# Fitting a nanobody to an acidic, partly nonpolar β-sheet

An exposed β-sheet that mixes carboxylates with nonpolar side chains poses a chemical problem: a binder must cover the greasy patches without stranding the neighboring charges away from water. The site here was such a surface, on an HMA domain-containing protein from Chloroflexota. All structures and binding outcomes below were predicted by computation, and none came from an assay.

Target: MNDPCKIKLVQRIISEEENHKKQHAYLSISGLNCPNCATRVRNALINSIGVTDAIIDHADGLGEVTFNPDLIRPANFVEIVSKAGGDGVHSYSAMLIE

Starting nanobody: QVQLQESGGGLVQAGGSLRLSCAASGNTSSIATMGWYRQAPGKEREFVASILLSGYTRYADSVKGRFTISRDNAKNTVYLQMNSLKPEDTAVYYCAVGYRFIRRDGRGADYWGQGTQVTVSS

Predicted starting complex, target first:
């Protein structure tokens, strides 16, 4: 059972402005102990204005963030991931992959 | 719209080496991920290695230290150098490419090759 990481996918309405430009950034992510931890990180990213999609693979600790570079910058993703574990149980960190 | 041509498979003795190649043609601008998967008879397809446009690589634990993935972005070609081959490496090897990130289970792959047989005899 994967009960420490049970969370639901967040669905946020993506604006036309957010969809106007798209880039992809890649992250190396530490601390993903279960599949639901990947969902927690994904949800934190998707909740940010300018992020339109995020795919997180807990097995490899890798993520792809789709975003509008006029609204948000890749450095922001590192901070967002680090704060996603602020529940005192989960601790994540990320690095941009060049 | 993308065609994949795999080559380099064959029969080799344990301890030997093979080099697989997969050339992508067609609408190849924006390919982000290229990778290799394998499937032995009676088993599920499994991840072998992948490489991002940046050169960042991933490997299955079973092949780390023995296999090396690389890509030539100008030729849209991915390679798999397989050293110290073992009988358990026997499988059909498939090339996969994606315009986005490809998960270990293969989801996100936009195109798959037809496969090339690798047989490692003891």
């Amino acid at each position: 059972m994967n009960d420490p990481c049970k969370i639901k996918l967040v669905q946020r309405i993506i604006s036309e402005e957010e969809n106007h430009k798209k880039q992809h950034a890649y992250l190396s992510i530490s601390g993903l102990n279960c599949p639901n931890c990947a969902t927690r990180v994904r949800n934190a990213l998707i909740n940010s204005i300018g992020v339109t999609d995020a795919i997180i693979d807990h097995a490899d600790g890798l993520g792809e963030v789709t975003f509008n570079p006029d609204l948000i910058r890749p450095a922001n993703f590192v901070e967002i991931v680090s704060k996603a574990g602020g529940d005192g149980v989960h601790s994540y960190s990320a690095m941009l992959i060049e | 719209q993308v065609q994949l041509q795999e080559s380099g498979g064959g029969l080799v003795q344990a301890g030997g080496s093979l080099r697989l190649s997969c050339a992508a043609s067609g609408n190849t601008s924006s390919i982000a991920t290229m990778g290799w998967y394998r499937q032995a008879p009676g088993k599920e397809r499994e991840f072998v290695a992948s490489i991002l446009l940046s050169g960042y690589t991933r490997y299955a634990d079973s092949v780390k230290g023995r296999f090396t993935i690389s890509r030539d972005n100008a030729k849209n070609t991915v390679y798999l150098q397989m050293n110290s081959l073992k009988p358990e490496d026997t499988a059909v090897y498939y090339c996969a490419v994606g315009y986005r990130f490809i998960r270990r289970d293969g989801r996100g792959a936009d195109y798959w090759g037809q496969g090339t047989q690798v047989t490692v005899s003891s």

Residues are numbered sequentially along each chain, not by an antibody scheme. Every mutation was in the nanobody, and each mutant was compared with the template, the best design up to that point.

## The sheet and its rim

The first mutant combined S54R and F101N. Ser54, in CDR2, grazed target Ile97 and Glu98. Phe101, in CDR3, lay against target Ile55, Asp57, Leu62 and Glu64, with a backbone hydrogen bond to Glu64. Predicted binding was about unchanged, and neither mutation was kept. Arg54 leaned on Ile97 and Glu98, while Asn101 gave up the ring's packing but had backbone hydrogen bonds to target Tyr26 and Glu64. Added and lost contacts may have balanced.

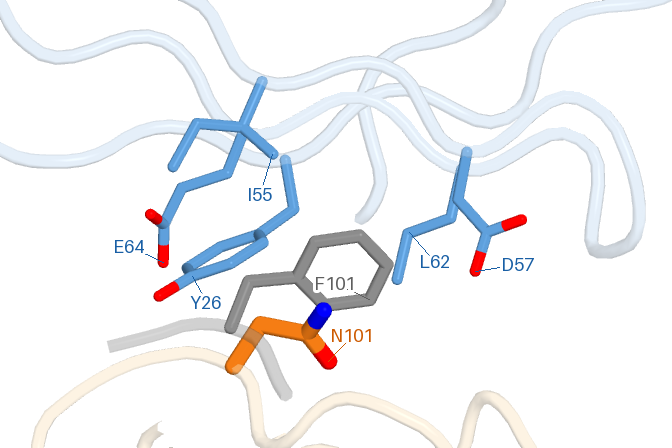
F101N, with the old side chain in gray, the new one in orange, and target Tyr26, Ile55, Asp57, Leu62 and Glu64 in blue. The close-ups each come from a single predicted structure, whose polar contacts are dashed; only those that persist from model to model count as bonds in the text.

R104D reversed a CDR3 charge. Arg104 had formed a salt bridge with target Asp60 and a backbone hydrogen bond to Asp57. The result was a large predicted loss, with no reliable model of the complex. The new carboxylate was probably repelled by those two aspartates.

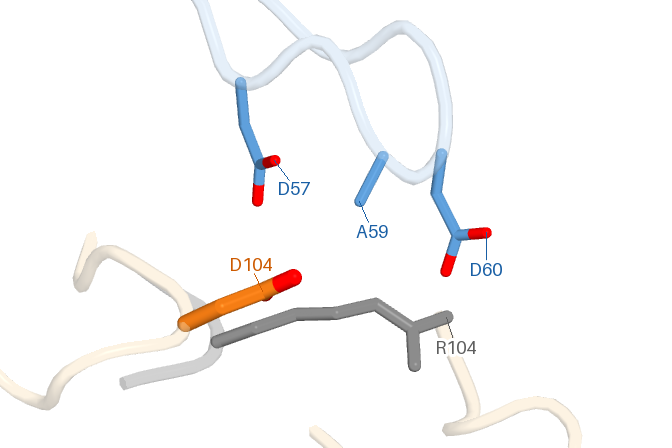
R104D beside target Asp57, Ala59 and Asp60.

T28I altered a CDR1 residue with no stable target contact. Predicted binding held level, and the template stayed. Ile28 also made no lasting contact, which likely explains the indifference.

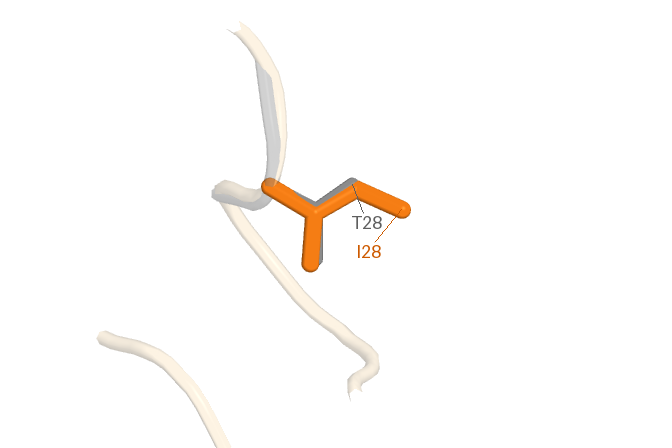
T28I, with no target residue near enough to draw.

S54F with R104I replaced both the serine grazing target Ile97 and Glu98 and the arginine paired with target Asp60. This brought a predicted gain and became the template. Phe54 spread across target Tyr26, Ile97 and Glu98. Ile104 lost the salt bridge but kept the backbone bond to Asp57 and nestled against target Ala59 and Asp60. Added nonpolar contact plausibly helped, though neither mutation can be credited alone.

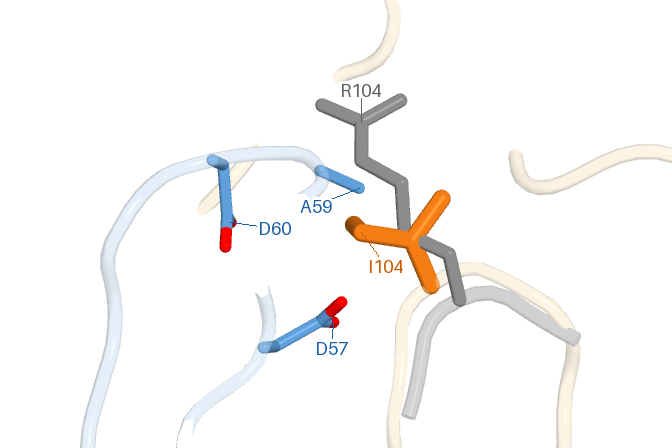
R104I beside target Asp57, Ala59 and Asp60.

## CDR2 and the acidic loop

F54R and R58H changed the ring over target Tyr26, Ile97 and Glu98, along with a CDR2 arginine that paired with target Asp60 and touched Leu62. A large predicted loss followed, leaving no trustworthy structure. Histidine is short and mostly neutral, so it probably could not sustain the salt bridge, though losing Phe54 may also have mattered.

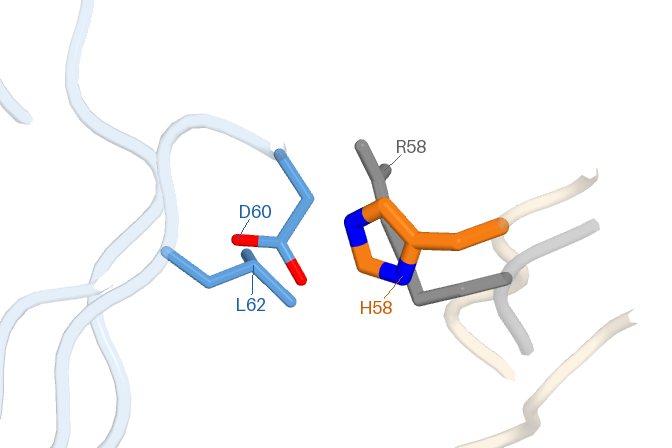
R58H near target Asp60 and Leu62.

F54N replaced the same ring, while R103D replaced a CDR3 arginine resting on target Asp57. The pair suffered a large predicted loss and could not be placed with confidence. Less nonpolar cover and an acid beside Asp57 were both plausible causes.

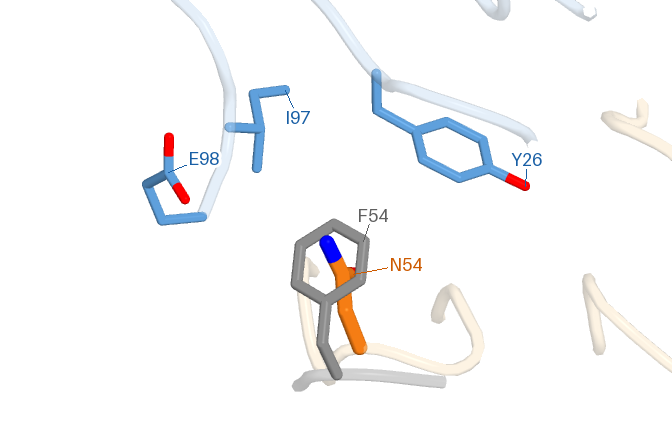
F54N near target Tyr26, Ile97 and Glu98.

I104Y enlarged the residue sitting against target Ala59 and Asp60. Predicted binding fell sharply, and no dependable complex emerged. Since flexible arginine and compact isoleucine had both fitted, the rigid ring may have been the wrong shape for this loop.

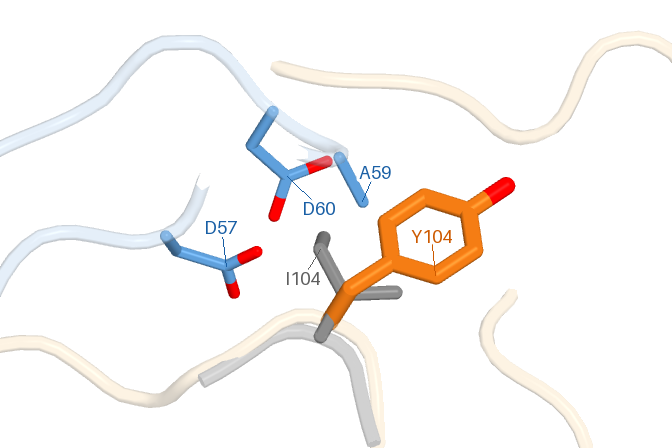
I104Y beside target Asp57, Ala59 and Asp60.

## The polar patch on the strands

R100P removed a well-connected CDR3 residue. Arg100 formed salt bridges with target Asp53 and Glu64, hydrogen-bonded to Thr66 and lay against His24. The predicted loss was large, and the binding mode became uncertain. Proline offers neither charge nor hydrogen-bond donors, and it might also have distorted the loop.

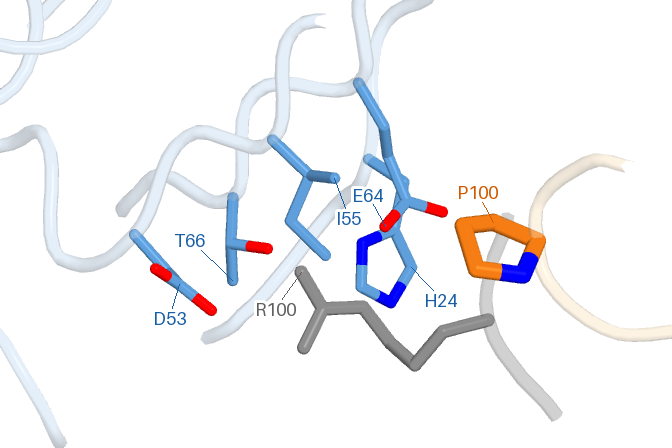
R100P facing target His24, Asp53, Ile55, Glu64 and Thr66.

R100H put an imidazole into that same network. It too gave a large predicted loss without a credible complex. Histidine can hydrogen-bond, but probably lacked the reach and steady charge to serve both carboxylates.

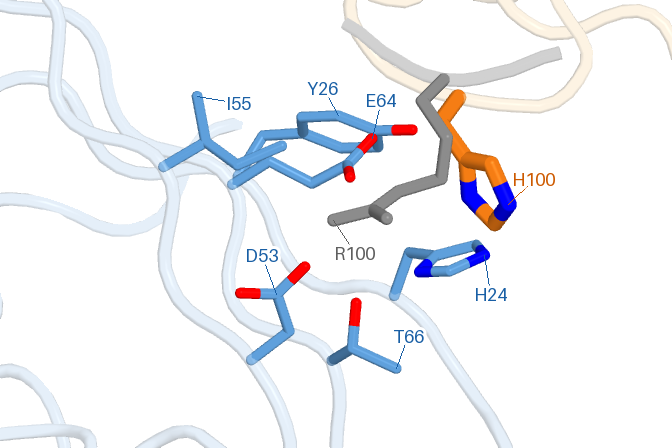
R100H facing target His24, Asp53, Glu64 and Thr66.

## Across the face of the sheet

A32I added bulk in CDR1, where alanine just brushed target Tyr26. A steep predicted loss resulted, with no settled orientation. So faint a contact explains little, although the branched side chain may have crowded Tyr26 or the nanobody's own loops.

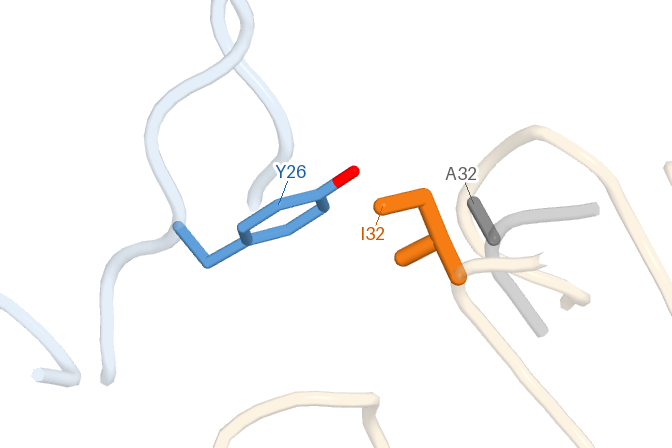
A32I near target Tyr26.

R58Y exchanged the arginine contacting target Asp60 and Leu62 for an aromatic residue. The mutant showed a large predicted loss and no convincing fit. Tyrosine might cover a leucine but cannot form a salt bridge, which suggested, as R58H had, that the charge mattered.

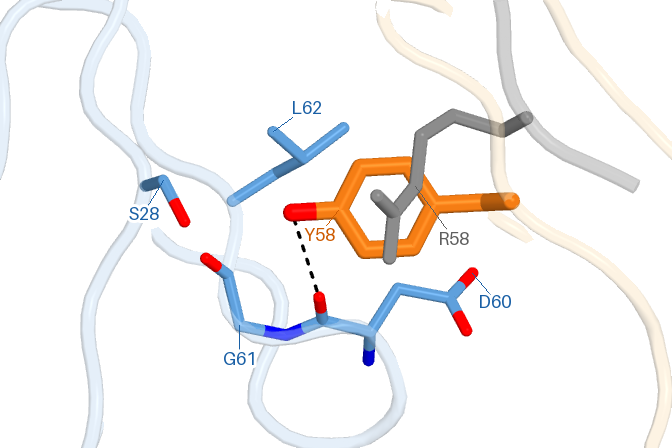
R58Y near target Ser28, Asp60, Gly61 and Leu62.

F101N, this time alone, again removed the ring from target Ile55, Asp57, Leu62 and Glu64. The predicted loss was large, and the complex was poorly defined. The mutation had been tolerated alongside Arg54 and Arg104, so those charges may have compensated for the missing packing. A mutation's effect can depend on its background.

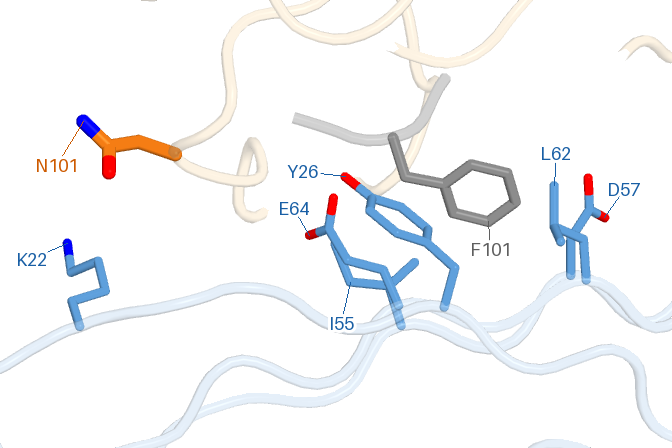
F101N, overlaid on the template's pose, near target Tyr26, Ile55, Asp57, Leu62 and Glu64.

Y56G stripped away a CDR2 ring that rested on target Ile97. Predicted binding dropped heavily, with no reliable placement. Glycine presumably left that nonpolar surface uncovered and may have loosened the loop.

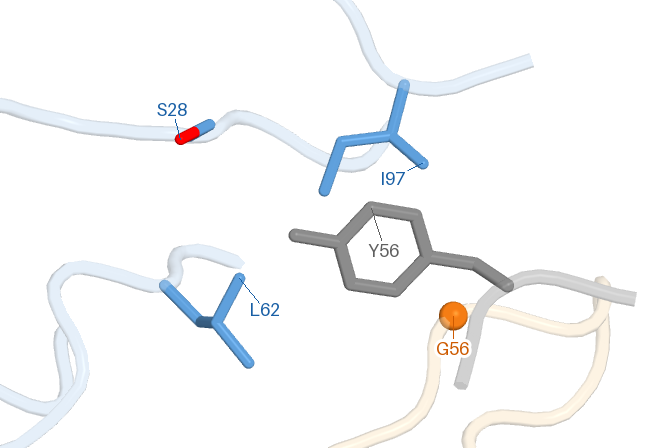
Y56G near target Ser28, Leu62 and Ile97.

R100S and F101W together changed the partner of target Asp53 and Glu64 and the ring over target Ile55 and Leu62. They produced a large predicted loss and no trustworthy model. Losing Arg100 could account for this, so tryptophan's own effect remained unknown.

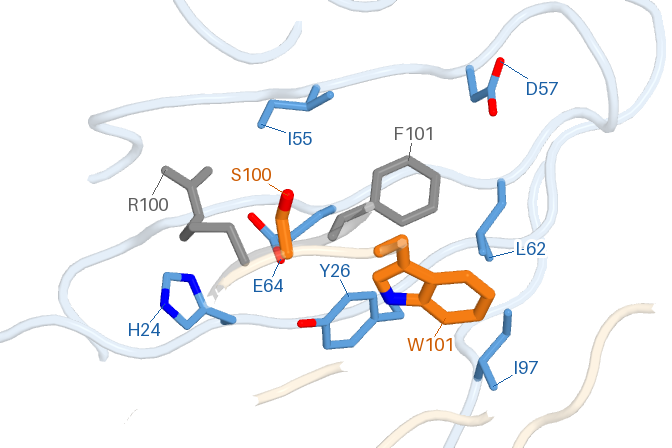
R100S and F101W, overlaid on the template's pose, near target His24, Tyr26, Ile55, Asp57, Leu62 and Glu64.

L52I reshaped a CDR2 leucine touching target Tyr26, and the accompanying R103H shortened the arginine on target Asp57. The outcome was a large predicted loss with an unresolved binding mode. Either branching closer to the backbone or reduced positive charge could have been responsible.

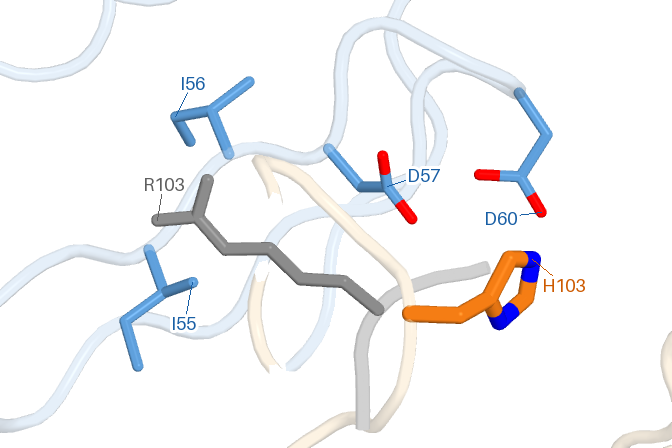
R103H, overlaid on the template's pose, near target Ile55, Ile56, Asp57 and Asp60.

F101L put a smaller hydrophobe in place of the ring on target Ile55, Asp57, Leu62 and Glu64. It earned a predicted gain and was carried forward. Leu101 kept the backbone bond to Glu64 and the packing on Ile55, Leu62 and Glu64, while trading Asp57 for target Gly63. The nanobody's Arg103 also reached Ile55. Leucine probably fitted the nonpolar patch more closely without covering the Asp57 carboxylate.

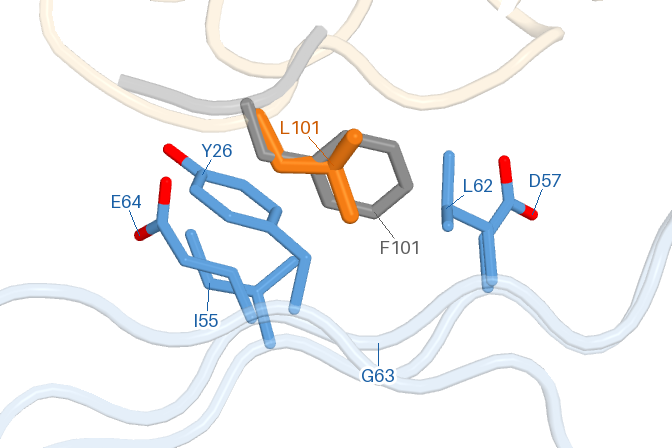
F101L among target Tyr26, Ile55, Asp57, Leu62, Gly63 and Glu64.

## The CDR2 edge

L53N made a CDR2 position polar where leucine had no stable target contact. A predicted gain made this mutant the template. Asn53 had no lasting contact either, so the contacts do not explain the result.

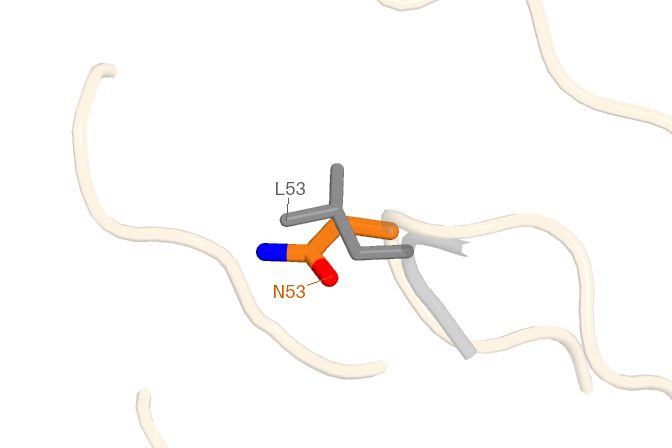
L53N, with no target residue near enough to draw.

Y56W enlarged the ring that now lay on target Leu62 and Ile97. Predicted binding scarcely moved, and tyrosine was retained. Trp56 touched the same two residues, suggesting that its extra surface added little.

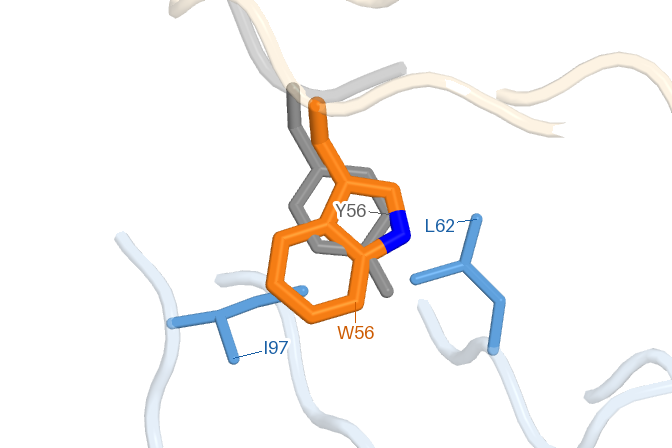
Y56W against target Leu62 and Ile97.

## What this target wants

The best design carried L53N, S54F, F101L and R104I. It showed a large predicted gain over the starting nanobody, with a confidently modelled interface.

Final nanobody: QVQLQESGGGLVQAGGSLRLSCAASGNTSSIATMGWYRQAPGKEREFVASILNFGYTRYADSVKGRFTISRDNAKNTVYLQMNSLKPEDTAVYYCAVGYRLIRIDGRGADYWGQGTQVTVSS

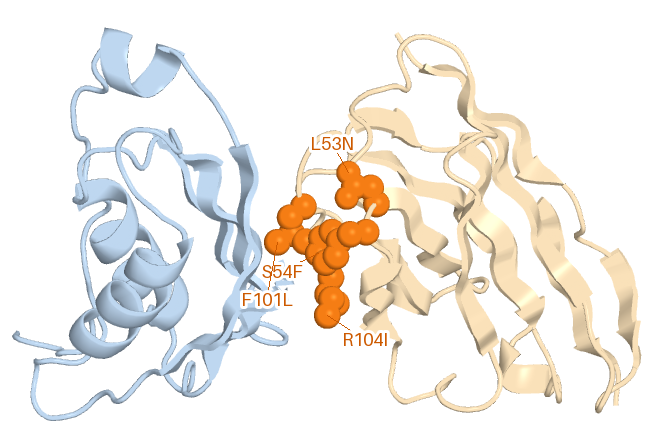
The final complex, with the target in pale blue, the nanobody in pale orange and the mutated side chains as orange spheres.

The predictions favored long, positive side chains at two nanobody positions: Arg100 against target Asp53, Glu64 and Thr66, and Arg58 against target Asp57 and Asp60. Arg103, on target Ile55 and Asp57, also seemed worth keeping, although it was never changed alone.

Around these charges, they favored well-fitted nonpolar residues: leucine at 101 over target Ile55 and Leu62, and tyrosine or tryptophan at 56 over target Leu62 and Ile97. Phe54 and Ile104, which were introduced together, covered the Tyr26–Ile97 patch and the Ala59–Asp60 loop of the target, with Leu52 also on Tyr26. Asparagine was preferred to leucine at 53 for reasons that remained unclear.

The predictions argued against replacing Arg58 or Arg100, placing acids near target Asp57 and Asp60, and removing the ring at 56. They also disfavored isoleucine at 32, tyrosine at 104 and, once Phe54 and Ile104 were in place, asparagine at 101.